# Side-chain substitutions in a minibinder for a phosphoribulokinase/uridine kinase domain

The target is a phosphoribulokinase/uridine kinase domain-containing protein from Alphaproteobacteria: MMSMDEAVEAVLRLPQGSLIGIDGLPCSGKSTLVERIERRMQAACIYLDDFVRPEQDWPSRNRPAFPFEYIQYEAFLSTVRALAEEGTCSFHPYDWQTRAVVPEARTITREQTVIVEGVSALHPELAPLYDLKIFVESDRATTLDASFARGVGGWETEWRELFLPSADLYMATDPKGRADLTVAGGVEALGGAI

The starting design is a 91-residue minibinder: LLSAEDRAALRRFLGPDDLEALEFFLARQLARLRASSDPEAARANFHHEFRHFLDRRLRRRFGFRAAIDGEAFRRLAERIFQSIMDAFLSQ

In silico complex, binder last:
């Protein structure tokens, strides 16, 4: 297990245009790691949270599942595959302020390093596609406390009954075992990531 | 890159670390724009990346809370983007 600073240095040693996956539980420190990388190099980041499904399209409230039913999961997978296979992707991100998918496409190319960050970034079908795979390890109880301390709005029930149990189903697939690097998360490492 | 007025307005929504990260982000995006062989496409992509950067930071700061004043934030972001582009084009 390494520090975040050591992980940043490992990323910096990769050629520009590399494709990097960063996974871990919600509020584990994944976004803090991304922010530290972004301060040191040219990179674009794709977040799983960009693929949140509008709430009216959720199939079943409080039914845990993996792949996550509250995520446009097919779009997420196809976006990462396009980056790996074609060096470019185009997708319509979810806009939290409007609670809708943005009509304008976001286009990203591997002329710069691309980071894919989120719970399940190291999905078994995606893991072989990355040039570097990072898992941010954290304590589940600490992660839950940090999420609620930051504020979940009216989503407390969904956090307890849908989001975290769905993440647990994913974690049973052993994403840490697929990672090249395991990075220590923690309270100091939490930057408000989902 | 951000004026004092813009920094003050953004502080209603973003923390000081977010503003520092935004300055760094803007510097890199403008460098990409200068180097681009397709300025129209590069400007459009910068605009989308700017909106995405700000939306990501706002969402992470306020979590799943109801949009506090999302329309005001969007109007501010658009005004700031235009100010940055006006300064860039005046070079």
């Amino acid at each position: 297990m390494m520090s975040m600073d050591e992980a940043v240095e490992a990323v910096l040693r990769l050629p520009q245009g590399s494709l990097i996956g960063i996974d871990g539980l919600p509020c584990s420190g994944k976004s803090t790691l991304v922010e530290r990388i972004e301060r040191r190099m040219q990179a674009a980041c794709i977040y799983l949270d960009d693929f949140v499904r509008p709430e009216q399209d959720w199939p079943s409230r409080n039914r845990p599942a993996f792949p996550f039913e509250y995520i446009q999961y097919e779009a997420f997978l196809s976006t990462v595959r396009a980056l790996a296979e074609e060096g470019t992707c185009s997708f319509h991100p979810y806009d939290w302020q409007t609670r809708a998918v943005v009509p304008e496409a976001r286009t990203i190319t591997r002329e710069q390093t691309v980071i894919v960050e989120g719970v399940s970034a190291l999905h078994p079908e995606l893991a072989p596609l990355y040039d570097l795979k990072i898992f941010v390890e954290s304590d589940r109880a600490t992660t839950l406390d940090a999420s609620f301390a930051r504020g979940v709005g009216g989503w407390e029930t969904e956090w307890r009954e849908l989001f975290l149990p769905s993440a647990d189903l994913y974690m049973a697939t052993d994403p840490k075992g697929r990672a090249d690097l395991t990075v220590a998360g923690g309270v100091e490492a939490l930057g408000g990531a989902i | 890159l951000l004026s004092a007025e813009d920094r003050a307005a953004l502080r209603r929504f973003l923390g000081p670390d977010d503003l520092e990260a935004l300055e760094f982000f803007l510097a890199r995006q403008l460098a990409r724009l200068r180097a681009s062989s397709d300025p129209e496409a590069a400007r459009a992509n910068f605009h989308h990346e700017f909106r995405h950067f700000l939306d990501r930071r706002l969402r992470r700061r306020f979590g799943f809370r109801a949009a506090i004043d999302g329309e005001a934030f969007r109007r501010l972001a658009e005004r700031i983007f235009q100010s940055i582009m006006d300064a860039f084009l005046s070079q």

The site mixes charged and aromatic surfaces. The binder's helix 2 lies against target Glu38, Arg39 and Gln42, while helix 3 crosses target Glu35, Tyr47, Asp49, Asp50 and Arg106. The binder loop that follows reaches target Trp96.

Every structure and binding outcome here is a computed prediction, not a measurement. Each design is built on and compared with the best so far, called the reference.

## Phenylalanine 24 to tyrosine, phenylalanine 73 to asparagine

Is binding better after these substitutions? No, it is predicted to be far worse. In the reference, binder Phe24 rests against target Glu38 and Arg39, while Phe73 in helix 4 only grazes target Gln97. The variant has no reliable placement on the target. Phe73 may support the binder's own fold, but either substitution could be responsible.

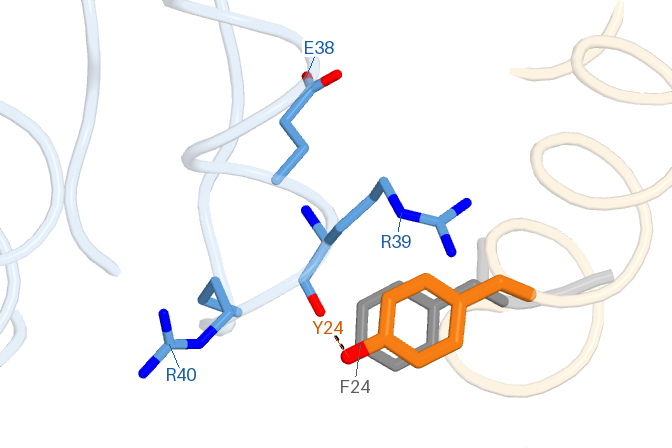
Phenylalanine 24 to tyrosine near target Glu38 and Arg39, with the old side chain gray, the new one orange and target residues blue. Here and below, any dashes link polar atoms that lie close in one sampled model; the text goes by what most predictions agree on, which may be fewer bonds.

## Arginine 32 to methionine, arginine 56 to glutamate

What happens if both arginines go? Predicted binding gets much weaker. Binder Arg32 forms a salt bridge with target Glu111, and binder Arg56 with target Asp49 and Glu117. Methionine is neutral and glutamate would face like charges, which may explain why no convincing complex emerges.

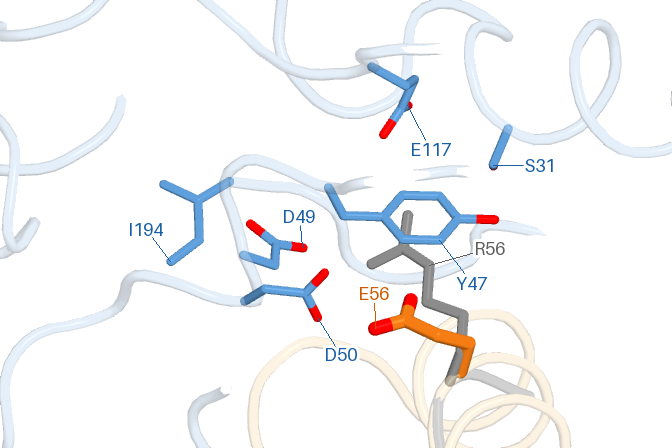
Arginine 56 to glutamate near target Tyr47, Asp49 and Glu117.

## Arginine 51 to glycine, aspartate 55 to glutamate

Would this design be a stronger or weaker candidate? Much weaker, the prediction says, and its position on the target is uncertain. Binder Arg51 hardly meets target Glu104, but glycine could destabilize helix 3. Binder Asp55 sits near target Asp95, and glutamate keeps that like charge.

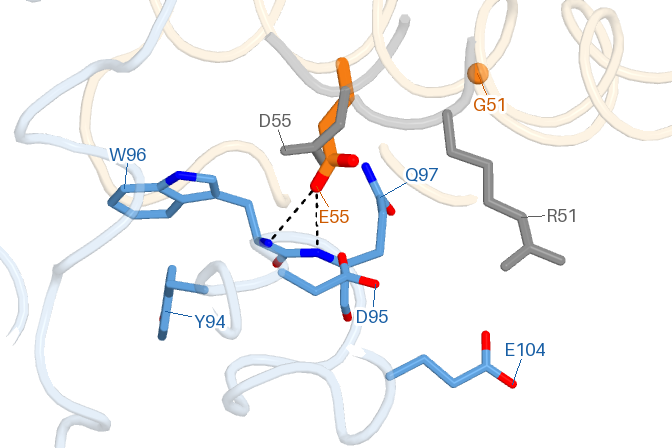
Arginine 51 to glycine and aspartate 55 to glutamate, with target Asp95 and Glu104.

## Arginine 56 to methionine, arginine 74 to glutamate

Is binding diminished in this variant? Yes, predicted binding is diminished. Binder Met56 still leans on target Tyr47 but loses arginine's salt bridges and its hydrogen bond to target Ser31. Binder Arg60 also loses its bridge to target Glu35. Binder position 74 stays peripheral, so the lost polar contacts seem the likelier cause.

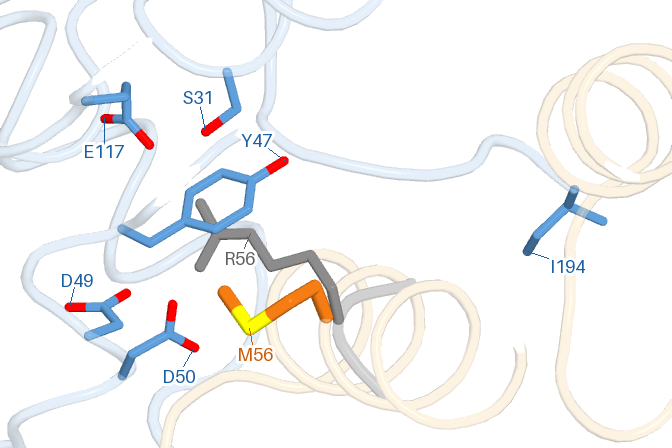
Arginine 56 to methionine beside target Ser31, Tyr47 and Asp49.

## Phenylalanine 24 to tyrosine, arginine 59 to glutamate

Does this pair tighten or loosen binding? It loosens it greatly in the prediction, leaving no dependable bound structure. Binder Arg59 pairs with target Asp50 and lies against target Trp96, so glutamate would bring negative charge to an acidic patch. Tyr24 again comes with a partner, leaving its own effect unknown.

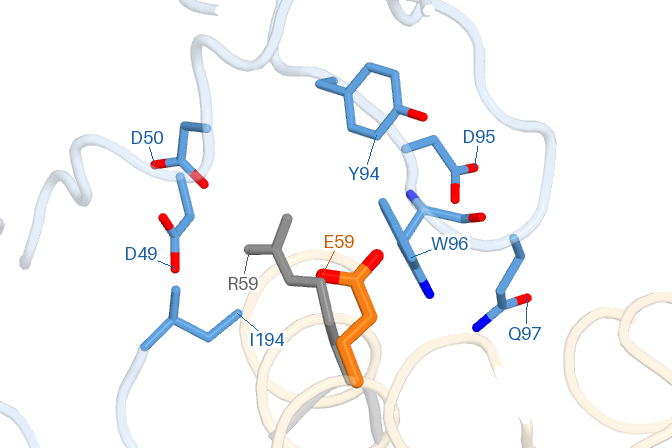
Arginine 59 to glutamate, overlaid on the reference pose near target Asp50 and Trp96.

## Aspartate 55 to phenylalanine, arginine 65 to valine

Is binding better with two more hydrophobic side chains? No, it is computed to be far worse. Replacing binder Asp55 removes a like charge near target Asp95 but adds bulk. Valine cannot reproduce binder Arg65's hydrogen bond to the backbone of target Arg150. Without a trustworthy complex, both remain possible explanations.

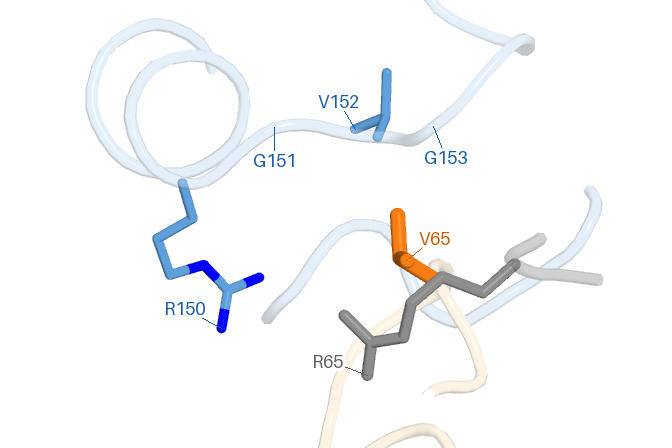
Arginine 65 to valine beside target Arg150 through Gly153.

## Phenylalanine 24 to valine, histidine 52 to tyrosine

What happens to binding with this pair? It is predicted to improve, and both substitutions enter the reference. Like histidine, binder Tyr52 sits against target Tyr47, Asp50 and Arg106, hydrogen bonding to the latter two. The smaller Val24 only brushes target Arg39, while binder Arg65 gains packing against target Arg150 and Gly151. Tyrosine may fill its site better, though the contacts do not reveal which substitution helps.

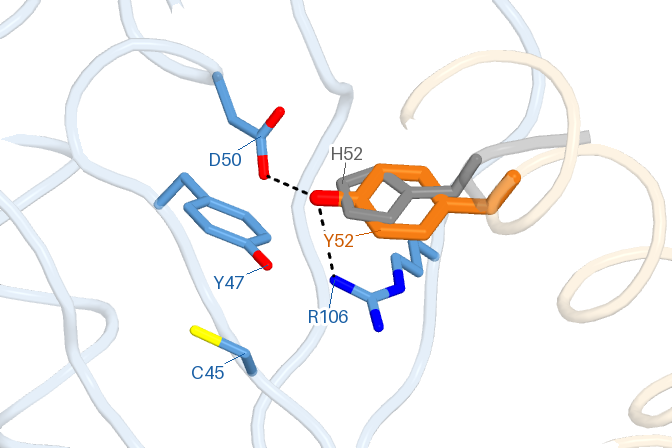
Histidine 52 to tyrosine among target Tyr47, Asp50 and Arg106.

## Phenylalanine 64 to valine, glycine 70 to arginine

Is this a stronger or weaker candidate? Stronger, by prediction, so both substitutions carry forward. In the binder's loop, Phe64 contacts target Trp96, Val152, Gly153 and Trp155, whereas valine keeps only Trp96. In helix 4, Arg70 packs against target Gln97, which glycine scarcely reached. That added reach may help, or the loop may settle more easily with a smaller residue.

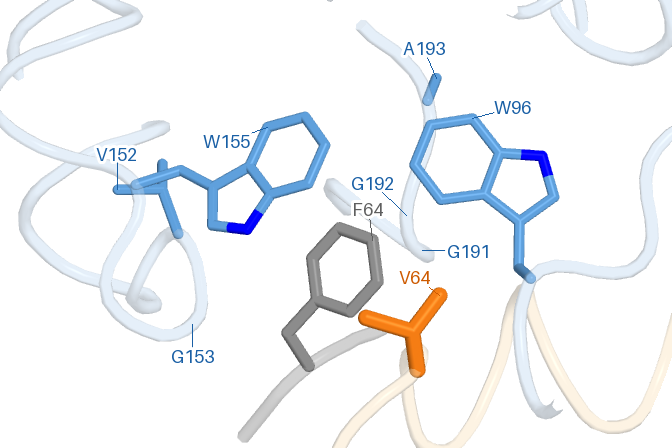
Phenylalanine 64 to valine near target Trp96 and Trp155.

## Arginine 32 to aspartate, aspartate 55 to isoleucine

Is binding diminished here? Yes, sharply in the prediction, with no clear docking position. Aspartate at binder position 32 would turn the attraction to target Glu111 into repulsion. Binder Asp55 only skims target Gln97 in this reference, making the charge reversal the more obvious suspect.

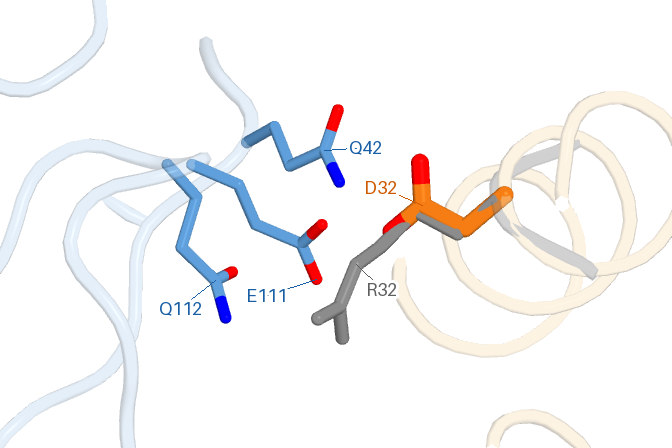
Arginine 32 to aspartate, overlaid on the reference pose near target Glu111.

## Arginine 32 to alanine, arginine 65 to tryptophan

Is binding tightened or loosened by these substitutions? Much loosened, as modelled. Binder Ala32 loses the bridge to target Glu111. Binder Trp65 lies against target Arg99, Val152 and Trp155 but gives up arginine's hydrogen bond to the backbone of target Gly153. Salt bridges also shift elsewhere, and the new packing apparently fails to cover the losses.

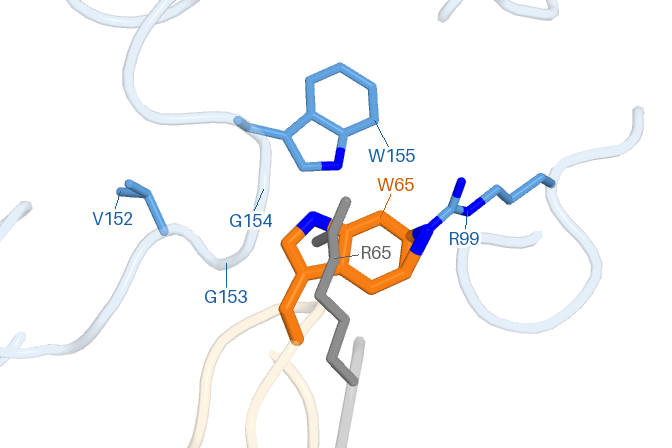
Arginine 65 to tryptophan near target Arg99, Gly153 and Trp155.

## Tyrosine 52 to arginine, arginine 60 to tyrosine

Is binding better after this swap within helix 3? No, the prediction is far worse, and the binder cannot be placed with confidence. The swap removes the ring that meets target Tyr47 and the charge that pairs with target Glu35. It would also put binder Arg52 beside target Arg106, where repulsion is plausible.

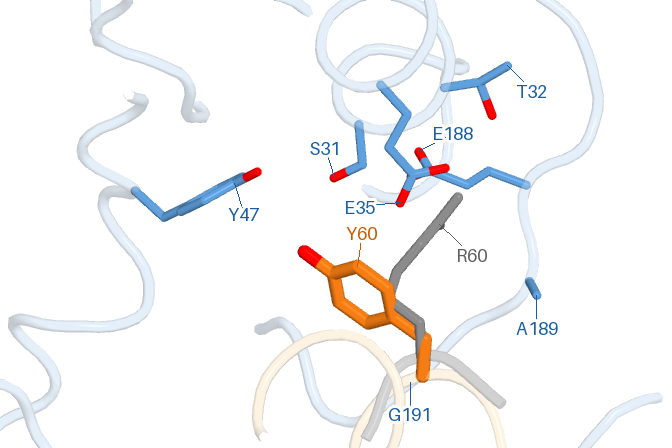
Arginine 60 to tyrosine, overlaid on the reference pose near target Ser31 and Glu35.

## Arginine 32 to alanine, arginine 56 to histidine

What happens with these shorter side chains? Modelled binding gets far weaker. Binder His56 keeps contact with target Tyr47, but the salt bridges to target Asp49 and Glu111 disappear. As with methionine, packing at position 56 seems a poor replacement for a long, positive side chain, though Ala32 may share the cost.

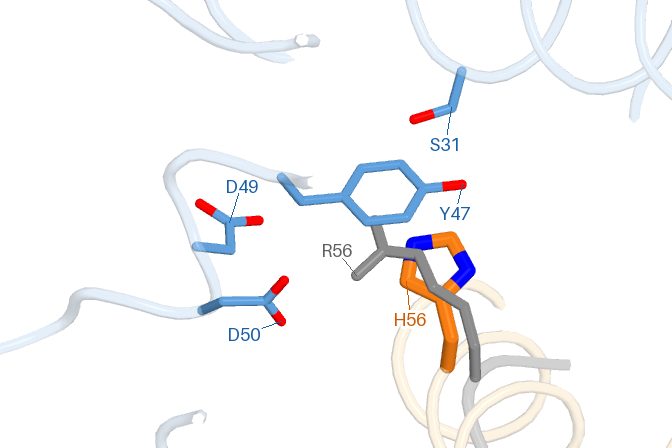
Arginine 56 to histidine beside target Tyr47 and Asp49.

## Arginine 59 to asparagine, arginine 70 to glutamine

Do neutral amides make a stronger or weaker candidate? Weaker, the prediction suggests. Binder Gln70 keeps its packing against target Gln97 and adds a hydrogen bond. Binder Asn59, however, loses the salt bridge, now with target Asp49, and most contact with target Trp96. Those losses probably outweigh the gain.

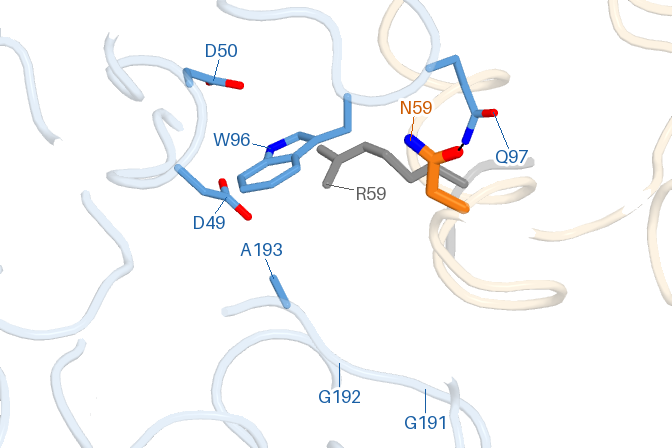
Arginine 59 to asparagine near target Asp49 and Trp96.

## Glutamate 20 to glycine, tyrosine 52 to lysine

Does this pair diminish binding? Yes, a large drop is predicted, and the bound arrangement is unresolved. Glycine removes binder Glu20's salt bridge to target Arg39 and may weaken helix 2. Lysine, like arginine before it, would replace the ring at binder position 52 with positive charge near target Arg106.

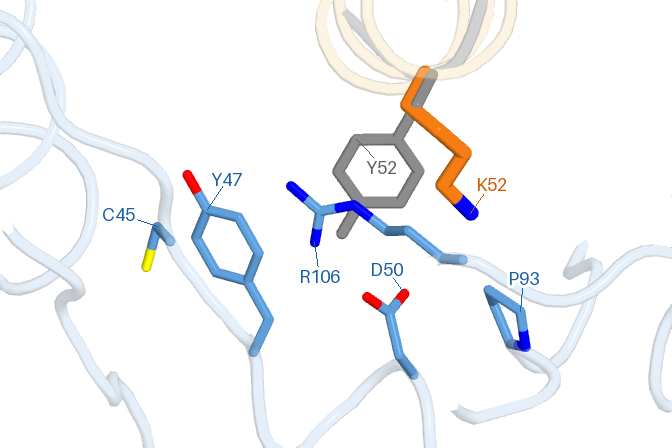
Tyrosine 52 to lysine, overlaid on the reference pose near target Tyr47, Asp50 and Arg106.

## Arginine 28 to tyrosine, glutamine 29 to histidine

With these neighbors replaced, is binding tightened or loosened? Greatly tightened, according to the prediction, and this design becomes the reference. Binder Arg28 hydrogen bonds to the target backbone at Glu38, Arg39 and Met41. Tyr28 instead rests against target Gln42 and Gln112, while His29 only grazes Gln42.

Further along helix 2, binder Asp17 gains a salt bridge to target Arg39, and binder Ala21 meets target Glu38. The helix may seat better as a whole, although neither substitution is tested alone.

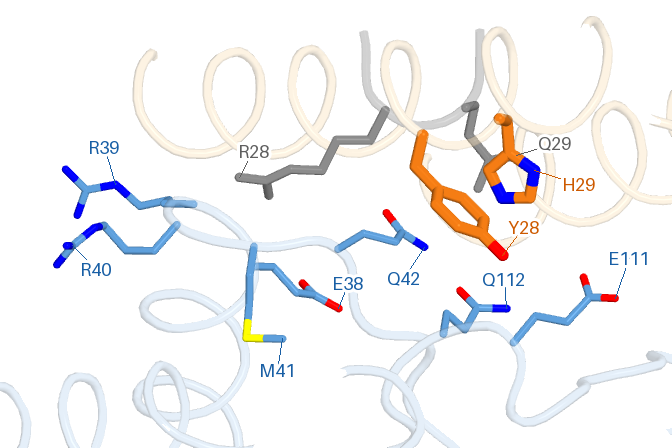
Arginine 28 to tyrosine and glutamine 29 to histidine near target Gln42 and Gln112.

## Glutamate 20 to leucine, valine 24 to alanine

Is binding better after these helix 2 substitutions? No, it is expected to be far worse. Binder Leu20 cannot keep the salt bridge to target Arg39. Binder Val24 now nestles against target Met41 and Gln42, and alanine retains only a glancing contact with Gln42. Lost charge and lost packing probably both matter.

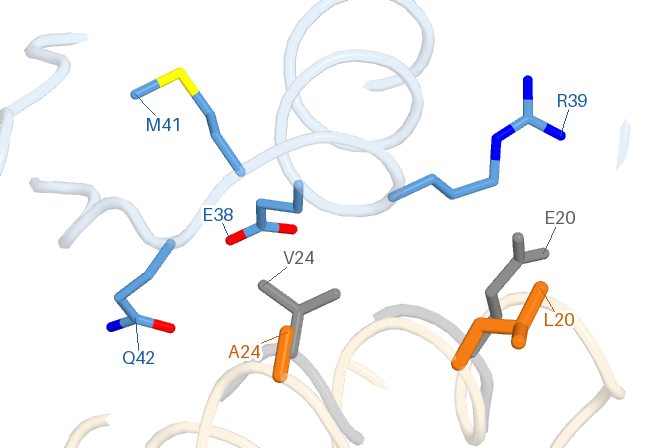
Glutamate 20 to leucine and valine 24 to alanine near target Arg39, Met41 and Gln42.

## Tyrosine 28 to phenylalanine, arginine 59 to tyrosine

What happens to binding with these aromatic residues? It is predicted to stay roughly unchanged, so the reference stands. Binder Phe28 keeps tyrosine's contacts, suggesting the hydroxyl is dispensable. Binder Tyr59 loses the bridge to target Asp49 but stays against target Trp96 and hydrogen bonds to the backbone of target Gly192, which may compensate.

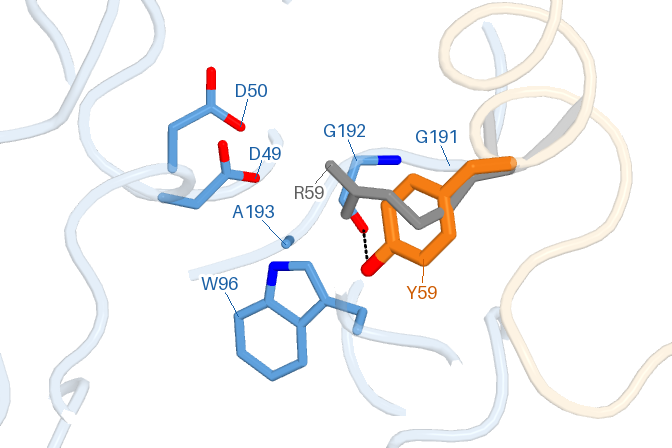
Arginine 59 to tyrosine near target Asp49, Trp96 and Gly192.

## What this target wants

The best design carries Val24, Tyr28, His29, Tyr52, Val64 and Arg70. Its interface is confidently modelled, and it is predicted to bind far better than the start.

Its sequence is: LLSAEDRAALRRFLGPDDLEALEVFLAYHLARLRASSDPEAARANFHHEFRYFLDRRLRRRFGVRAAIDREAFRRLAERIFQSIMDAFLSQ

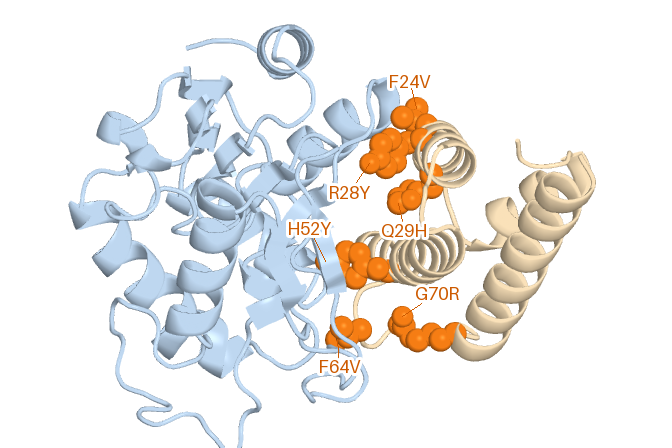
The final complex, with the target pale blue, the binder pale orange and side chains that differ from the start as orange spheres.

Because substitutions come in pairs, preferences at single positions are inferences. On helix 3, the predictions favor tyrosine at 52, against target Tyr47, Asp50 and Arg106, and arginines at 56 and 60, facing target Asp49 and Glu35. Binder position 59 seems to need enough bulk to cover target Trp96, as arginine or tyrosine provides.

On helix 2, they favor acidic residues at 17 and 20 for target Arg39, valine at 24 and an aromatic ring at 28 near target Gln42, and arginine at 32 for target Glu111. Beyond helix 3, binder Val64, Arg65 and Arg70 suit target Trp96, Gly153 and Gln97, respectively.

The predictions argue against removing or reversing charge at binder positions 20, 32, 56 and 60, placing a positive charge at 52, or making 65 hydrophobic. Every design that replaces binder Asp55 also fares poorly, although its sparse contacts do not explain why.